# A nanobody against a bacterial MmcQ/YjbR family DNA-binding protein

Target sequence: MVTRSDVLRYAEENYKTISEHLWDKFPSYEVLRHKHNKKWYAIIMNVPKNKVGLEGDEVIDILDIKCEPEMVAPLSSREGFSRAYHMNKEHWLTVILDGTVSDEEIYSLIDTSYEMTK

Starting nanobody, numbered sequentially along the chain: QVQLVESGGGSVQAGGSLRLSCVASGDTSRIKYSGWFRQAPGKEREGVAALRTVLRFPYYADSVKGRFTVSLDNAKNTVYLQMNSLKPEDTALYYCAALLRVRTGRLKPEVYDYWGQGTQVTVSA

All structures and binding effects described here were computed, and none should be taken as a laboratory measurement.

## The CDR2 loop and its CDR3 neighbors

The first variant, L55K/Y59V/R106N, scored far below the starting nanobody, which remained the working design. Originally, binder L55 packed against target E105 and L109 and made a backbone hydrogen bond to target R78. Binder Y59 hydrogen-bonded to target E68, while binder R106 formed salt bridges with target E68 and E70. The variant had no reliable bound structure, and the loss could not be assigned to one edit.

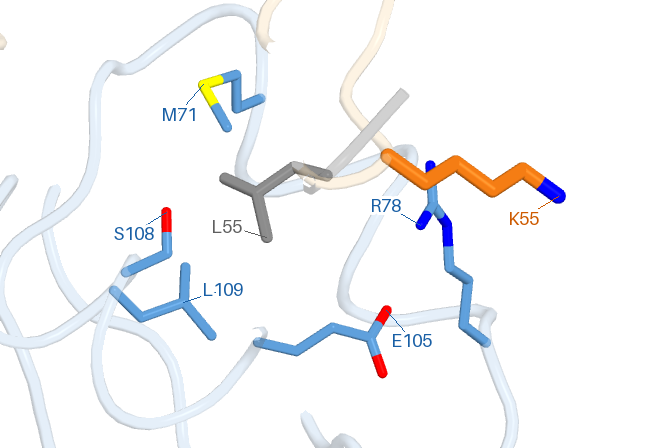
L55K near target R78, E105 and L109, overlaid on the earlier pose, with the old side chain gray, the new one orange and target residues blue. In every panel, a dashed line is a polar contact in that particular model; only those that persist from model to model count as bonds in the text.

L55Y/R56L/V102L also underperformed by a wide margin in silico. Binder R56 had only grazed target R78, whereas binder V102 had rested against target T112 and E115. The larger side chains at 55 and 102 may have crowded the interface, but the model could not place this variant with confidence.

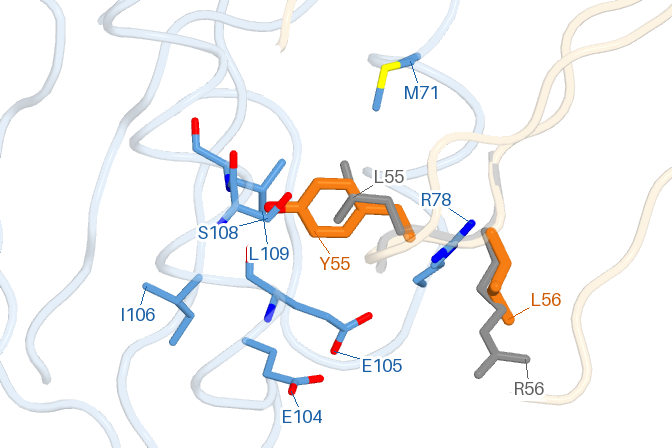
L55Y and R56L near target R78, E105 and L109, overlaid on the earlier pose.

On its own, L55K was predicted to diminish binding sharply. It yielded no dependable pose, so this edit could have been enough to explain the first result. Although target E105 offered a negative charge nearby, lysine probably suited the nonpolar target L109 and positive target R78 less well than leucine did.

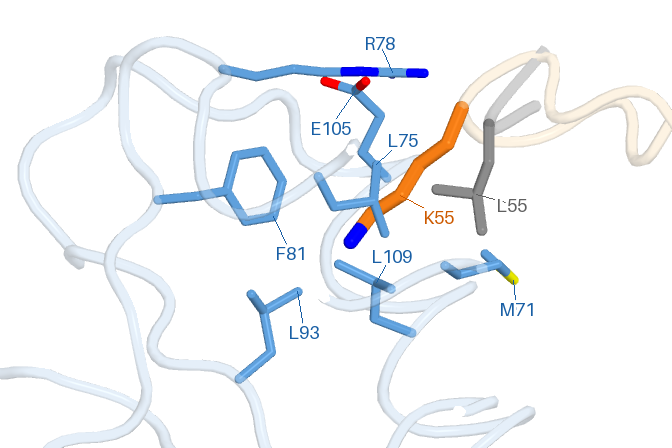
L55K among target L75, R78, E105 and L109, overlaid on the earlier pose.

F57S was computed to be strongly unfavorable. The binder's phenyl ring had lain across target E70, M71 and P74, and with serine no convincing complex emerged. A small, polar side chain presumably could not cover the nonpolar surfaces of methionine and proline.

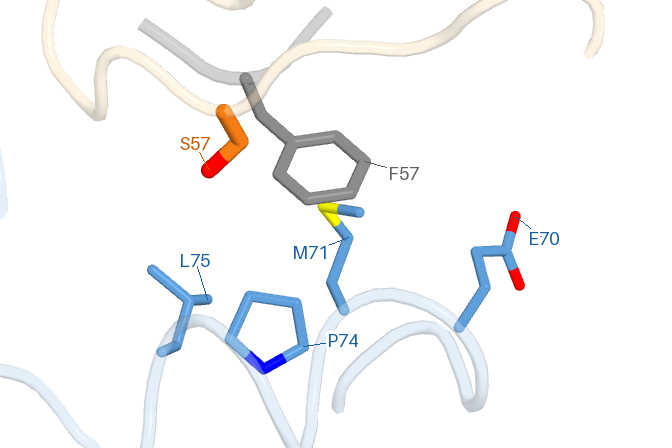
F57S beside target E70, M71, P74 and L75.

The variant V54P/F57H/Y59R fell far below the working design in silico, with its placement uncertain. Binder V54 had packed against target E104, E105 and S108. Proline would constrain the backbone there, while the other edits made two aromatic positions more polar. Any of these could have contributed.

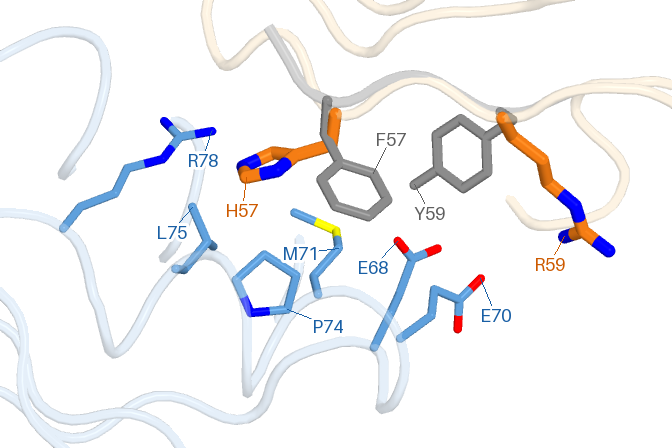
F57H and Y59R near target E68, E70, M71 and P74, overlaid on the earlier pose.

For R52K/L55G/R56M, the model predicted greatly diminished binding and settled on no trustworthy pose. Binder R52 had hydrogen-bonded to the backbone of target S108 and to the side chains of target S108 and T112. Lysine kept the charge with different geometry, and glycine removed the side chain that had packed at 55, but their effects were not separated.

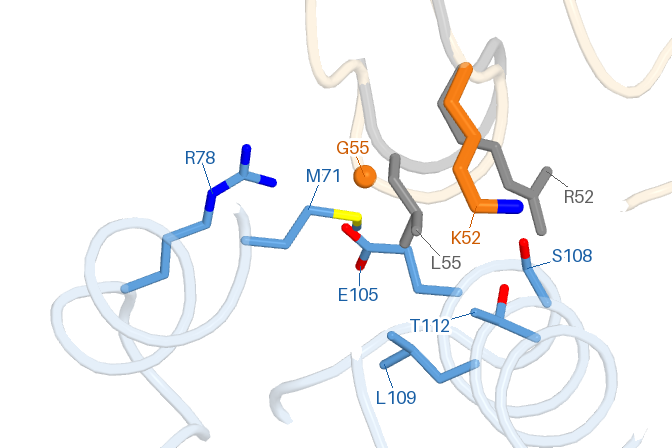
R52K and L55G near target E105, S108, L109 and T112, overlaid on the earlier pose.

R52K/R56K/F57R likewise scored far below the working design and could not be positioned reliably. The two lysine edits preserved charge, whereas F57R put a charged side chain where a ring had covered target M71 and P74. That made it a plausible cause, though an unproven one.

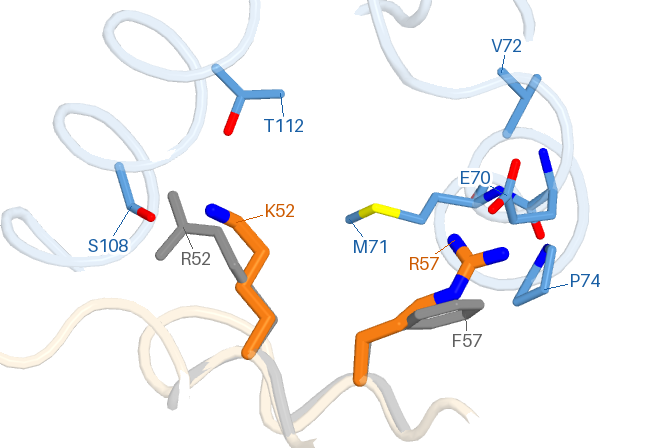
F57R and R52K near target M71, P74, S108 and T112, overlaid on the earlier pose.

Y59H underperformed badly in silico. Tyrosine had reached target E68 with its hydroxyl, while the histidine variant had no well-defined binding mode. Histidine can also form hydrogen bonds, but its smaller, more polar ring may have fitted this surface poorly.

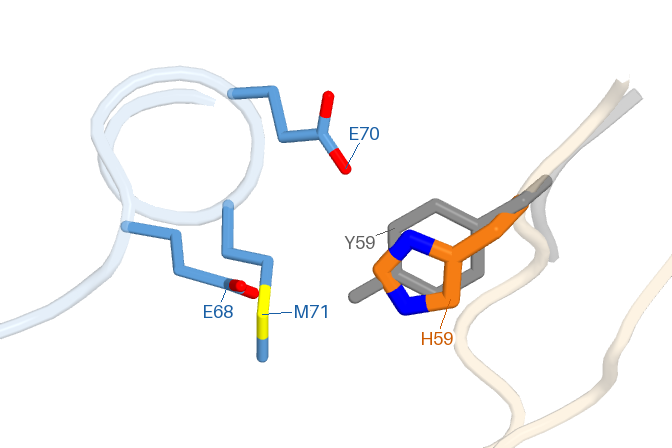
Y59H beside target E68, E70 and M71.

## Facing the helix from target E104 to M116

The edit V54R was computed to be highly unfavorable. Arginine might seem a natural partner for target E104 and E105, yet valine's packing against them and target S108 gave way to an uncertain pose. The site may have had too little room for a long, charged side chain.

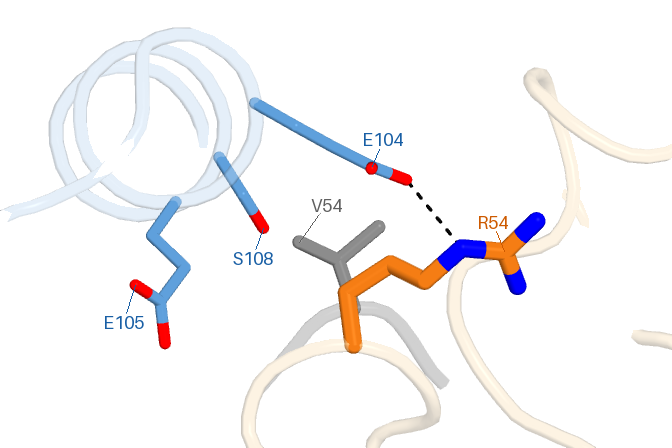
V54R beside target E104, E105 and S108.

V102P was predicted to diminish binding severely. Valine had packed on target T112 and E115, and no credible complex was obtained with proline. Since the two are similar in size, proline's restricted backbone and missing amide hydrogen may have disturbed CDR3.

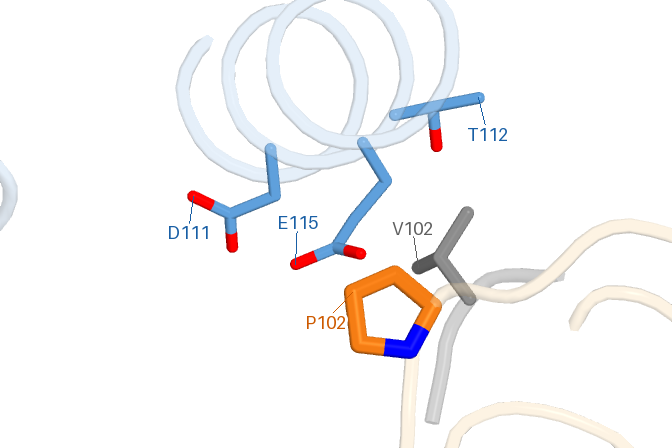
V102P beside target D111, T112 and E115.

R52D outperformed the working design by a wide margin in silico and replaced it. Arginine's hydrogen bonds to target S108 and T112 disappeared, and aspartate only brushed S108. Elsewhere, binder T104 gained packing against target M116. These contacts did not readily explain so large a gain, although a shorter side chain may have let the loops settle better.

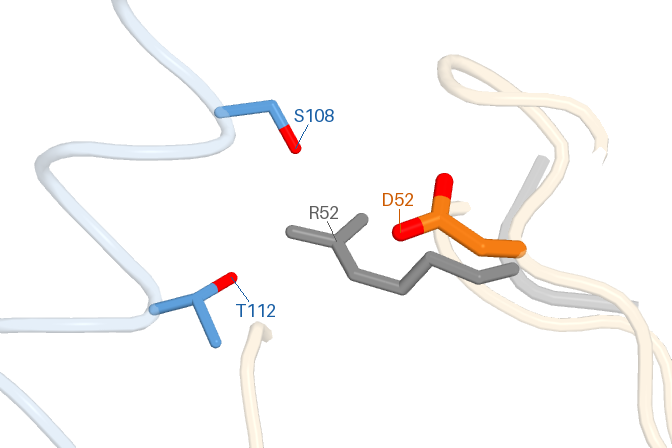
R52D beside target S108 and T112.

## Binder contacts around target M71, R78 and M116

Y59F was predicted to boost binding and was carried forward alongside R52D. In the working design, binder Y59 had packed on target E70 and M71 as well as hydrogen-bonding to target E68. Phenylalanine gave up the bond but kept the packing, and binder F57 gained contact with target L75. Together with Y59H, this suggested that a nonpolar ring mattered more than hydrogen bonding here.

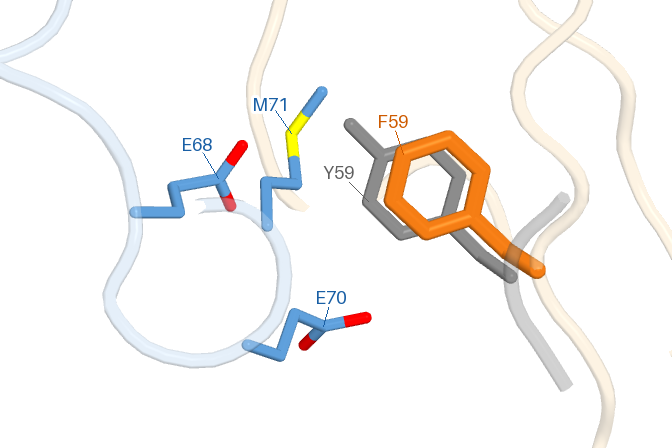
Y59F beside target E68, E70 and M71.

V54I/F57G/F59W scored far below the updated working design. Binder I54 retained valine's contacts, but binder G57 barely reached target M71, where phenylalanine had covered target M71, P74 and L75. Binder W59 packed on target E68 instead of E70 and M71. Uncovering M71 and its neighbors was a likely cause, consistent with F57S, though no edit was isolated.

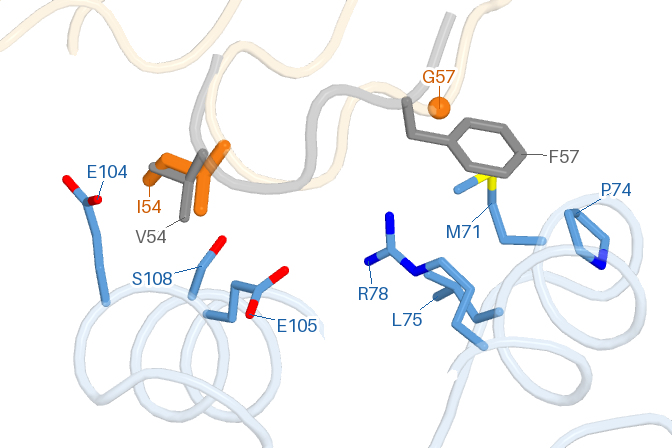
V54I and F57G near target M71, P74, L75, E105 and S108.

The combination R56I/T104V/G105D was computed to be favorable, and all three edits entered the working design. Binder I56 made a backbone hydrogen bond to target R78, which R56 had scarcely touched. Binder V104 packed on target M116, whereas T104 had by then only skimmed target E68 and M116. Binder position 105 had no stable target contact before or after. Removing a positive charge near R78 and offering methionine a nonpolar partner could both have helped, but the credit belonged to the set.

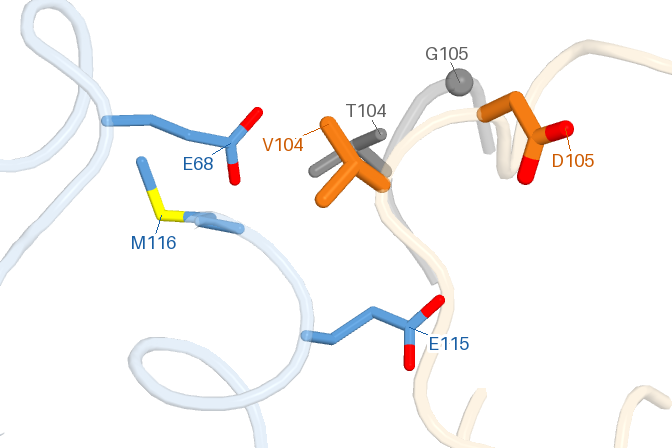
T104V and G105D near target E68, E115 and M116.

## Binder positions 52 and 104 and their surroundings

With D52G, predicted binding diminished greatly, so aspartate was kept. Its light contact with target S108 vanished, and binder L55 lost its backbone hydrogen bond to target R78, although binder V104 gained packing on target E115. Simply shrinking position 52 was therefore not enough. Aspartate may have supported a CDR2 shape that flexible glycine could not hold.

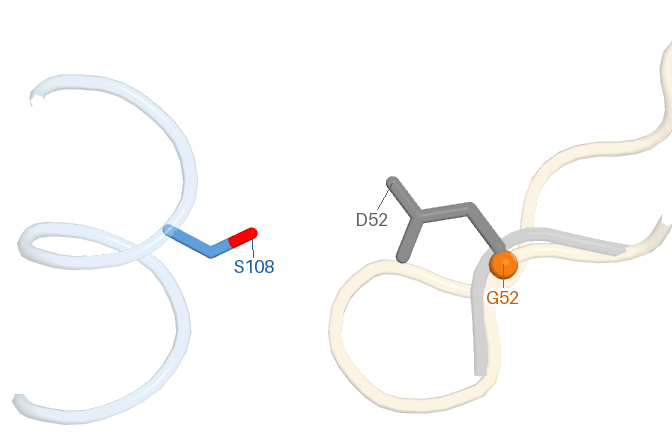
D52G beside target S108.

V104P underperformed the working design in silico and was not retained. Valine had packed on target M116, whereas proline made only a glancing contact with target E68. The result supported a role for the M116 contact, though proline may also have reshaped the loop.

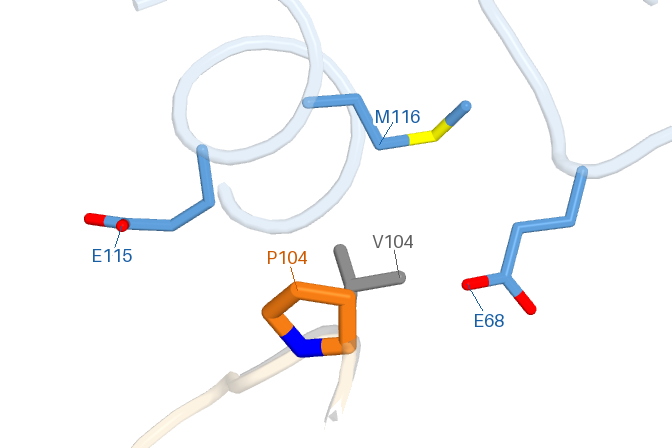
V104P near target E68, E115 and M116.

Y33L/F59I/R106E was computed to be very unfavorable. In the binder's CDR1, L33 lost tyrosine's faint contact with target T112. Binder I59 lost the packing on target E70 and M71, and binder V102 no longer packed on target D111. Binder E106 replaced a salt bridge to target E68 with a nearby like charge. Repulsion and lost packing probably both contributed.

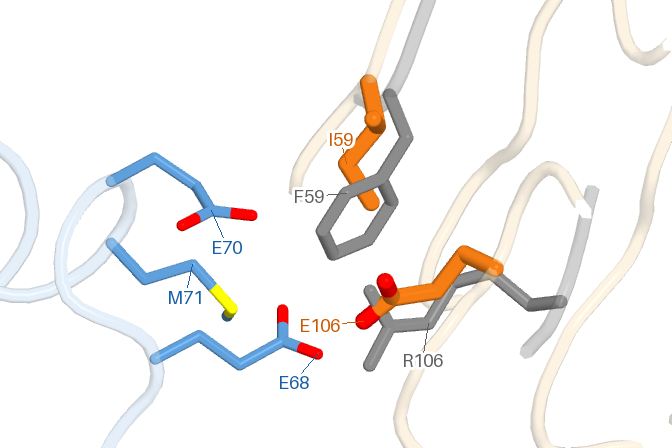
F59I and R106E near target E68, E70 and M71.

## The assembled interface

The best design carried R52D/R56I/Y59F/T104V/G105D. It far outperformed the starting nanobody in silico, and its interface was predicted with confidence.

Its sequence was: QVQLVESGGGSVQAGGSLRLSCVASGDTSRIKYSGWFRQAPGKEREGVAALDTVLIFPFYADSVKGRFTVSLDNAKNTVYLQMNSLKPEDTALYYCAALLRVRVDRLKPEVYDYWGQGTQVTVSA

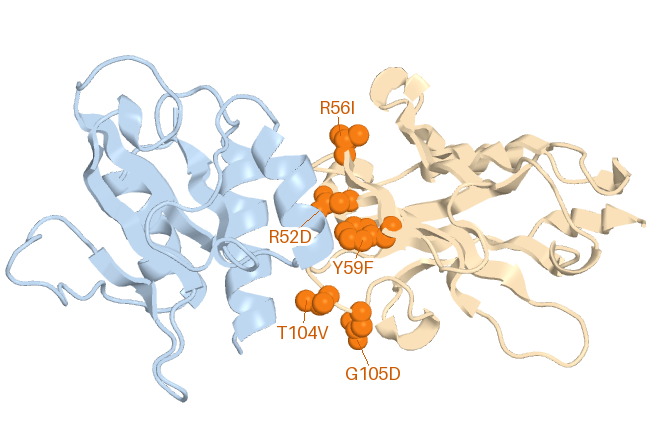
The whole final complex, with the target pale blue, the binder pale orange and side chains that differ from the start shown as orange spheres.

The predictions favored mostly nonpolar side chains against this target, despite its many acidic residues. In CDR2, binder F57 and F59 covered target E70, M71 and P74 between them, and phenylalanine was the preferred residue at both positions. Compact binder V54 lay against target E104, E105 and S108, and binder L55 against target E105 and L109. The backbones of binder L55 and I56 hydrogen-bonded to target R78. At binder position 52, aspartate was favored over arginine or glycine despite making little direct contact.

In CDR3, the predictions favored valine at 102, against target D111 and T112, and at 104, against target M116. Binder R106 supplied a salt bridge to target E68, although it was never edited alone. The changes to avoid, according to the models, were long positive side chains at binder 54 or 55, small or polar replacements for the rings at 57 and 59, glycine at 52, proline at 102 or 104, and probably a negative charge facing target E68.